Interviewer: How does a small, highly charged helical protein settle against a surface where aromatic rings and prolines lie among charged side chains and exposed backbone? That is the problem posed by this site on a nucleotide hydrolase from Microthrixaceae.

The target sequence is: MAKAATFRANVGIVVARSDGRVAWFERTDHPDSWQFPQGGINRNERPEAAARRELAEETALGEGQVEWVSELDEWLPYAFPGTNPGSHLGQIQRWFLARTIGDAEPDLEAAVDAEFASWRWAEPDALVDRVVYFKASVYRRVVHWVSAELG

The starting minibinder, 69 residues long, is: SEAEKQRTLKDLRNILREAKGILGEAEKKMREKGGKMSKEERESLQKYIKNLKLFIEDVEQAIKEVEAQ

A model of the two together, with the target as the first chain:
């Protein structure tokens, strides 16, 4: 097998509202499976730039609609539960916290990617139990971090 | 450079710590709840644990290679 990286670099983004609630998103491909926006880091792309790009692509929240508050200064890994030919065994993720400006909201109809079927504002930890199990450890770390940042 | 080497080692060691923690959680789940899982759930968790172990081996090897530079 060609020597590809076993884990791919990725970013995740938590979008908060001024009242401390965050946007949770339901996956199009897995009903009742919820997550935050996330995506791969392109070659020669800084994690911060990837986060801005992925948020806009998946939710249509662009410049002027959010302010970027904080970054969790650690890579968080998770593995996939299967082995597919040519695919990676998991991801390592950098996590970012953004806050909406004014009344800005995700707009899934305007998003260029059809990654999410629905979304809602909720407490940071509200839907952790609805995340696919192999991401759960990462999400517990992320929501704990976000709660501390917003508290 | 030496600074880049040390930054890389710091990142790799942090990733290793996190991965080992996640592995420990997964192994604990298998020990405590494995008998109550469906066959499919157990197999999925076993593959997850296997992939974590392979990743940890790769990170350990990368650390050795960077240290030898």
């Amino acid at each position: 097998m060609a020597k590809a990286a076993t884990f791919r670099a990725n970013v995740g983004i938590v979008v908060a509202r001024s009242d401390g609630r965050v946007a949770w998103f339901e996956r199009t491909d897995h009903p009742d499976s919820w997550q935050f926006p996330q995506g791969g880091i392109n070659r020669n792309e800084r994690p911060e730039a990837a986060a801005r790009r992925e948020l806009a692509e998946e939710t249509a929240l662009g410049e002027g609609q959010v302010e970027w508050v904080s970054e969790l200064d650690e890579w968080l890994p998770y593995a996939f539960p299967g082995t597919n030919p040519g695919s990676h065994l998991g991801q390592i993720q950098r996590w970012f916290l953004a806050r909406t400006i004014g009344d800005a909201e995700p707009d899934l109809e305007a998003a260029v990617d059809a990654e999410f079927a629905s979304w809602r504002w909720a407490e940071p930890d509200a839907l952790v139990d609805r995340v696919v199990y192999f991401k759960a450890s990462v999400y517990r770390r992320v929501v704990h971090w976000v709660s501390a940042e917003l508290g | 450079s030496e600074a880049e080497k040390q930054r890389t080692l710091k990142d790799l060691r942090n990733i290793l710590r996190e991965a080992k923690g996640i592995l420990g959680e997964a192994e604990k789940k298998m020990r405590e709840k494995g008998g109550k899982m469906s066959k499919e759930e157990r197999e999925s968790l076993q593959k997850y644990i296997k992939n974590l172990k392979l990743f940890i081996e790769d990170v350990e090897q990368a650390i050795k290679e960077v240290e030898a530079q």

Designer: Two binder helices face the site, which is mostly loops with a helix alongside. Every structure and outcome here is a computed prediction, not a laboratory measurement. Each mutant is compared with the working design, meaning the best one so far.

Interviewer: With Ile22Arg and Leu45Ile, does the binder become less sticky toward the target?

Designer: Yes, less sticky in the prediction. Ile22, on the binder's first helix, rests against the target's Pro77 and Ser137, while Leu45, on the second, only grazes the target's Tyr133. The mutant has no reliable placement. A long arginine may fit poorly, but the two replacements cannot be separated, and neither is kept.

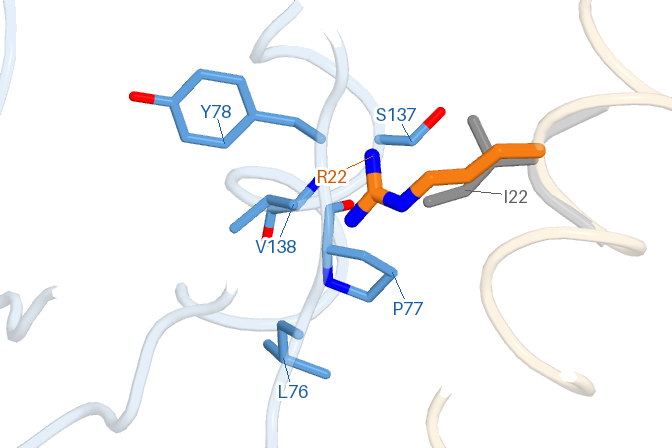
Ile22Arg is laid onto the earlier pose, with the old side chain gray, the new one orange, and target residues including Pro77 and Ser137 blue. Dashes in these pictures mark polar contacts in a single prediction; the text counts only contacts that most of the models share.

Interviewer: Do Ile22Trp and Phe55Leu tend to improve or spoil binding?

Designer: They are predicted to spoil it. Besides altering position 22, the pair removes a second-helix ring that touches the target's Phe7 and Pro77. The new arrangement is uncertain, so added bulk, lost packing or both could be responsible.

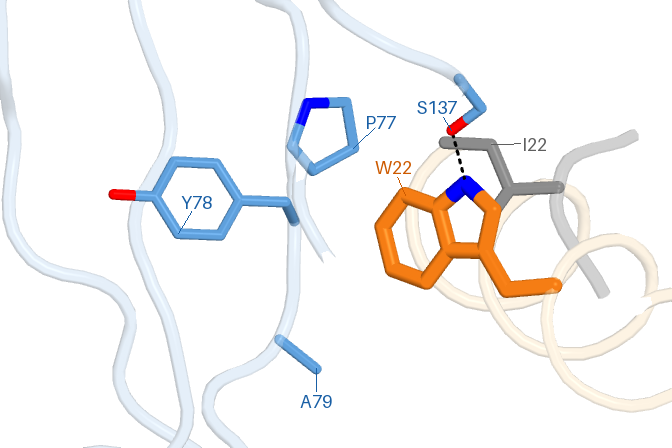
Ile22Trp is shown with the target's Pro77, Tyr78, Ala79 and Ser137.

Interviewer: Is the Ala62Met mutant a stronger binder than the working design?

Designer: No, it is modelled as weaker. Ala62, on the second helix, has no consistent contact with the target, and the mutant cannot be placed with confidence. The contacts do not explain this result.

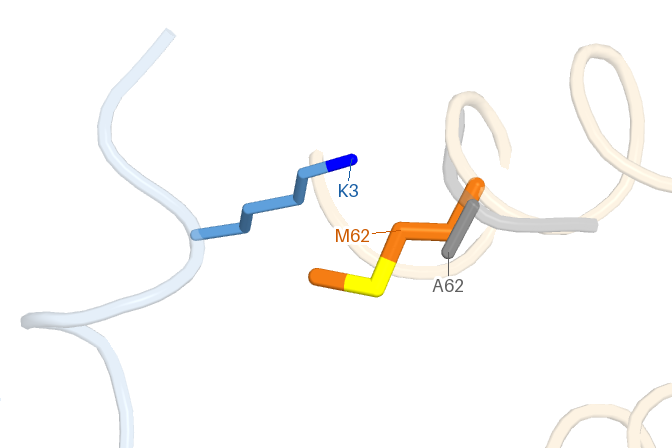
Ala62Met is shown with the target's Lys3.

Interviewer: Does Asn51Ser still hold onto the target as well as before?

Designer: No, it is expected to hold on less well. From the second helix, Asn51 hydrogen-bonds to the backbone of the target's Phe80 and Gly82 and leans on its Leu89. Serine's contacts are unresolved, but it is plausibly too short to reach that loop as the amide does.

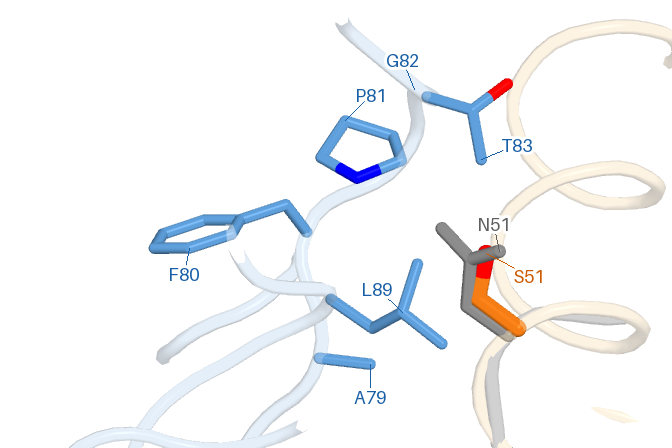
Asn51Ser is laid onto the earlier pose beside the target's Phe80, Gly82 and Leu89.

Interviewer: If Tyr48Phe goes into the binder, is the complex more or less stable?

Designer: Less stable, as computed. Tyr48, on the second helix, nestles among the target's Ala79, Pro81, Tyr133 and Phe134. Phenylalanine keeps the ring yet gives no dependable complex. That suggests the hydroxyl matters, although no hydrogen bond appears that would explain why.

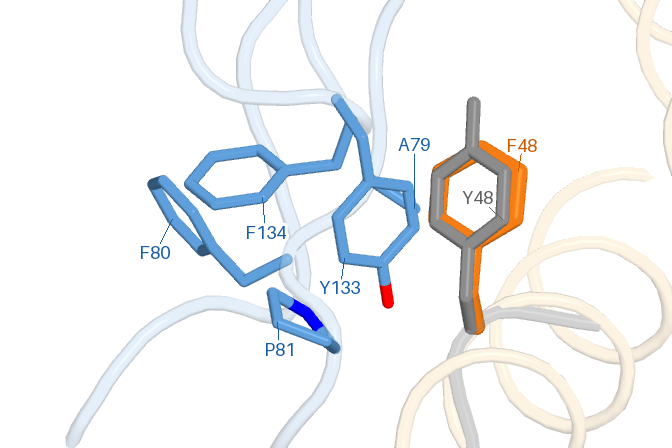
Tyr48Phe is laid onto the earlier pose among the target's Ala79, Pro81, Tyr133 and Phe134.

Interviewer: How do you rate Tyr48Met?

Designer: Most likely harmful to predicted binding. No clear bound arrangement emerges. Methionine is hydrophobic but flexible, and probably cannot reproduce the flat face that tyrosine offers the target's proline and aromatic rings.

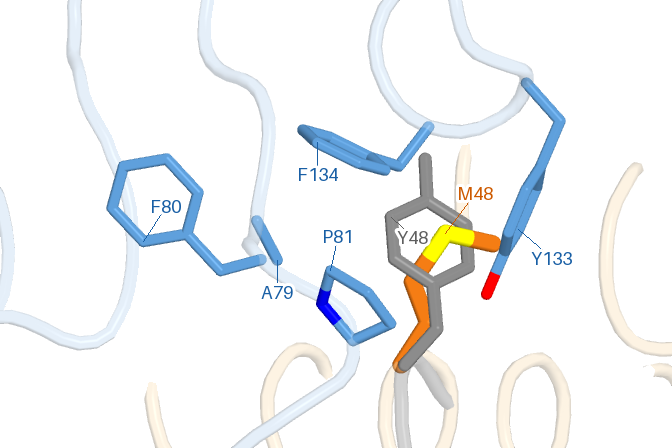
Tyr48Met is laid onto the earlier pose near the target's Pro81, Tyr133 and Phe134.

Interviewer: With Tyr48Leu and Leu54Ala, does the binder become less sticky?

Designer: Yes, it is predicted to be less sticky. The tyrosine goes, along with a second-helix leucine that meets the target's Leu89, and the binder's position becomes uncertain. Both replacements shrink the surface available for packing, so either could contribute.

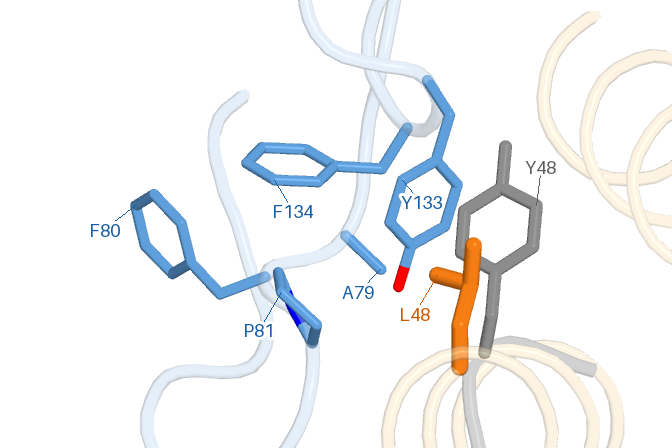
Tyr48Leu is shown with the target's Ala79, Pro81, Tyr133 and Phe134.

Interviewer: Do Glu18Ser and Phe55Ser improve binding or spoil it?

Designer: They tend to spoil it in the prediction. Glu18, on the first helix, touches the target's Leu76 and Pro77 and forms a salt bridge with its Arg141, though it also lies near the target's like-charged Glu74. The mutant's contacts are unclear, but small polar serines probably give up packing on both helices.

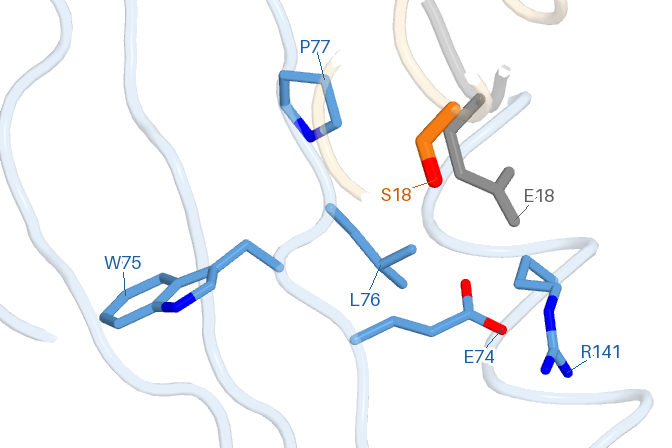
Glu18Ser is shown with the target's Glu74, Leu76, Pro77 and Arg141.

Interviewer: Does Phe55Leu with Asp58Leu make a stronger binder?

Designer: No, the modelled strength is about equivalent. Leu55 still reaches the target's Phe7 but loses Pro77. Position 58, a helical turn along, trades a hydrogen bond to the target's Thr6 for packing against its Ala5 and Phe7. The new nonpolar contact may offset the losses. The starting sequence remains the working design.

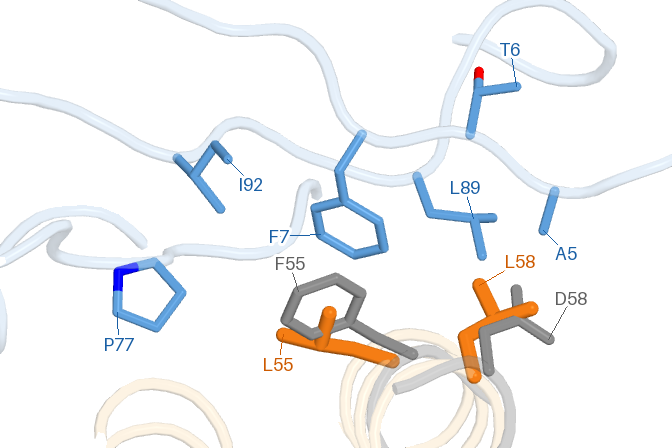
Phe55Leu and Asp58Leu are shown with the target's Ala5, Thr6, Phe7 and Pro77.

Interviewer: Does Asp11Tyr hold on as well as before?

Designer: No, its predicted hold is poorer. Asp11, on the first helix, lies against the target's Trp75. Tyrosine can pack well with tryptophan, but here no trustworthy arrangement results, perhaps because the larger ring lacks room.

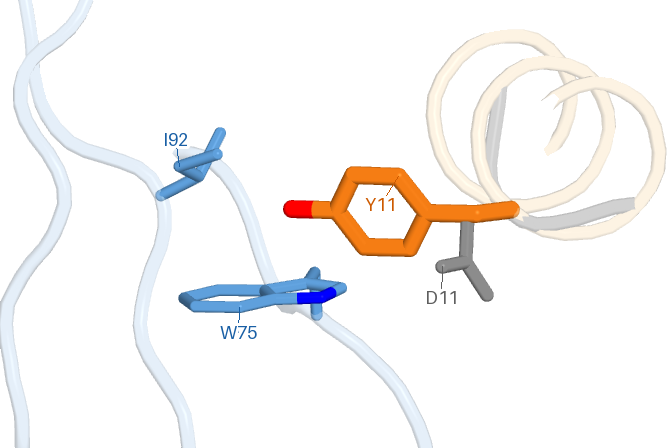
Asp11Tyr is laid onto the earlier pose beside the target's Trp75 and Ile92.

Interviewer: With Tyr48Gln, is the complex more or less stable?

Designer: It is expected to be less stable. The binder has no well-defined position. Glutamine offers a polar tip without a ring, so polarity alone seems unable to replace tyrosine's fit against the target's Pro81, Tyr133 and Phe134.

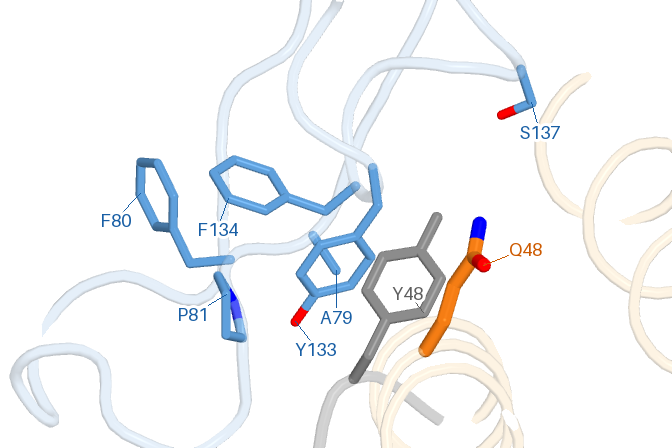
Tyr48Gln is shown with the target's Pro81, Tyr133, Phe134 and Ser137.

Interviewer: How do you rate Tyr48Leu by itself?

Designer: Harmful, most likely, to computed binding. The placement is doubtful even with the binder's Leu54 intact. Since phenylalanine, methionine and glutamine also fall short, this patch appears to favor the whole tyrosine, ring and hydroxyl together.

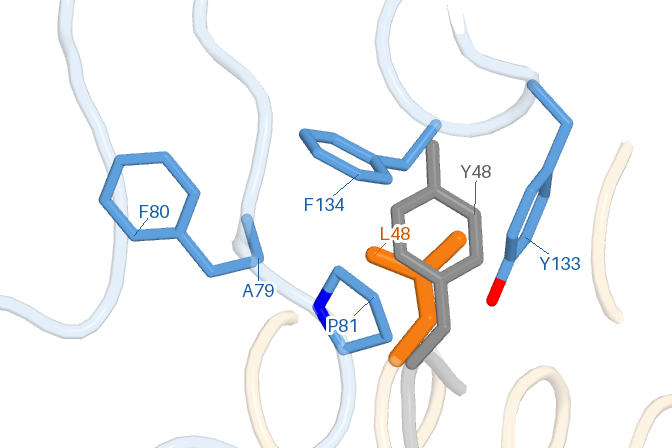
Tyr48Leu is shown beside the target's Ala79, Phe80, Pro81, Tyr133 and Phe134.

Interviewer: With Ile22Asp, does the binder become less sticky?

Designer: No, it is predicted to become stickier. Isoleucine's packing against the target's Pro77 and Ser137 gives way to a hydrogen bond with Ser137, while the binder's Asn14 loses touch with the target's Glu74. A short carboxylate seems to suit the serine hydroxyl, and a preference for small size would also fit the arginine and tryptophan mutants. Asp22 joins the working design.

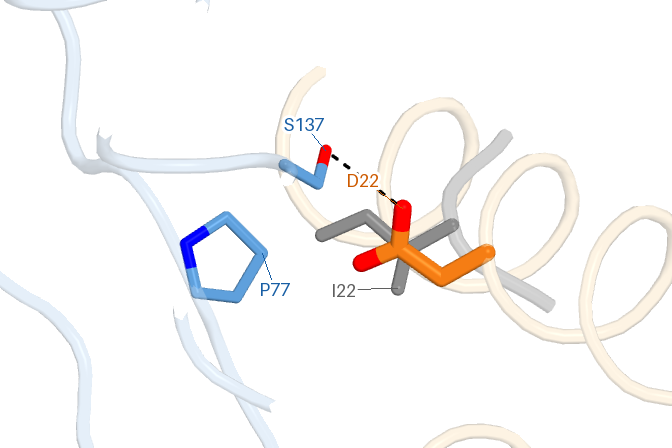
Ile22Asp is shown with the target's Pro77 and Ser137.

Interviewer: On that background, do Glu18Phe and Lys47Glu improve or spoil binding?

Designer: They improve predicted binding by a large margin. Position 18 gives up its salt bridge with the target's Arg141, but no longer puts a negative charge near the target's Glu74. Its ring spreads over the target's Leu76, Pro77, Ser137, Val138 and Arg141. On the second helix, Glu47 touches the target's Pro81 just as lysine does. Meanwhile, the target's Ile92 gains contact with the binder's Phe55 and loses it with Ile15.

Covering a largely nonpolar patch while relieving repulsion is a plausible explanation, but neither replacement appears alone, so the credit belongs to the pair. Both are carried forward.

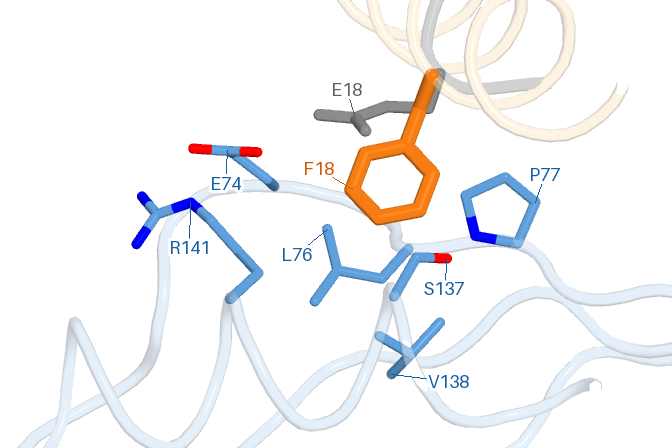
Glu18Phe is shown with the target's Glu74, Leu76, Pro77, Ser137, Val138 and Arg141.

Interviewer: Is Phe55Gln a stronger binder than this working design?

Designer: No, it is computed to be about equivalent. Phenylalanine contacts the target's Phe7, Pro77 and Ile92. Glutamine instead hydrogen-bonds to the backbone of the target's Thr6 and Tyr78 and lies against its Thr6, Phe7, Ala79 and Leu89. The binder's Ile15 and Val59 also reach Phe7, and its Asp58 settles against Thr6, while its Glu47 leaves the target's Pro81. These gains apparently balance the loss of the ring. Phe55 stays.

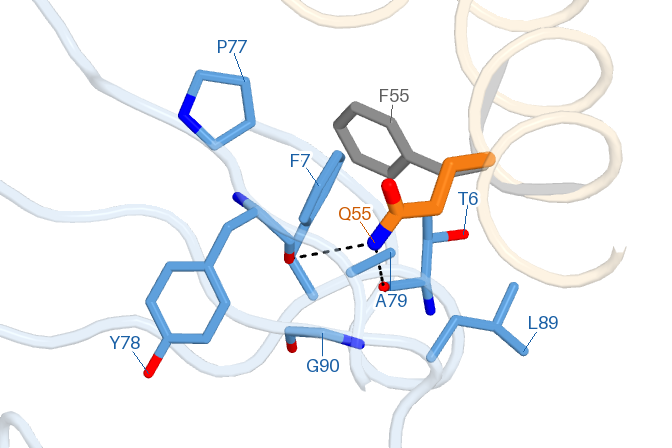
Phe55Gln is shown with the target's Thr6, Phe7, Pro77, Tyr78, Ala79 and Leu89.

Interviewer: With Ala62Met in the present working design, does the binder hold on as well as before?

Designer: Yes, about as well, by prediction. Methionine reaches the target's Phe7, where alanine has no lasting contact, but the binder's Phe55 loses the target's Ile92. The exchange may simply cancel out, and Ala62 stays. The same replacement is unfavorable in the starting design, so its effect seems to depend on the surrounding sequence.

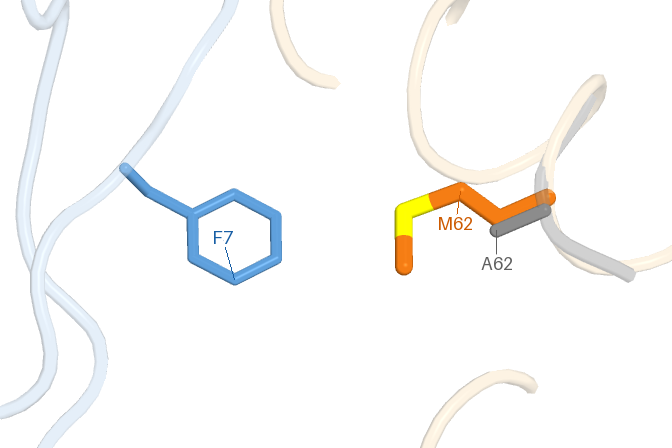
Ala62Met is shown with the target's Phe7.

Interviewer: Which design comes out best overall?

Designer: The one carrying Glu18Phe, Ile22Asp and Lys47Glu. It is predicted to bind far better than the start, with a confidently modelled interface.

Its sequence is: SEAEKQRTLKDLRNILRFAKGDLGEAEKKMREKGGKMSKEERESLQEYIKNLKLFIEDVEQAIKEVEAQ

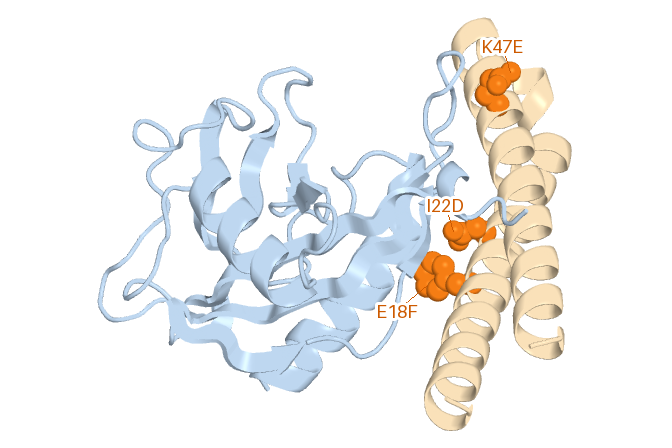
The whole final complex is shown with the target pale blue, the binder pale orange, and the side chains of Phe18, Asp22 and Glu47 as orange spheres.

Interviewer: What does this target want from a binder?

Designer: On the first helix, the predictions favor an aromatic Phe18 over the target's Leu76, Pro77 and Val138, in combination with Glu47 on the second helix. They also favor a short hydrogen-bond acceptor, Asp22, beside the target's Ser137. Around these, the binder's Asp11 and Ile15 meet the target's Trp75, and its Arg7 and Glu25 form salt bridges with the target's Asp73 and Arg140, respectively.

On the second helix, they favor Tyr48 among the target's Pro81, Tyr133 and Phe134, and the amide of Asn51 against the backbone of the target's Phe80. Binder position 55 is more forgiving, accepting glutamine, or leucine when paired with Leu58.

They argue against replacing Tyr48, shortening Asn51 to serine or putting tyrosine at position 11. Bulky residues at 22 and serines at 18 and 55 also look unfavorable, though that evidence comes only from paired replacements.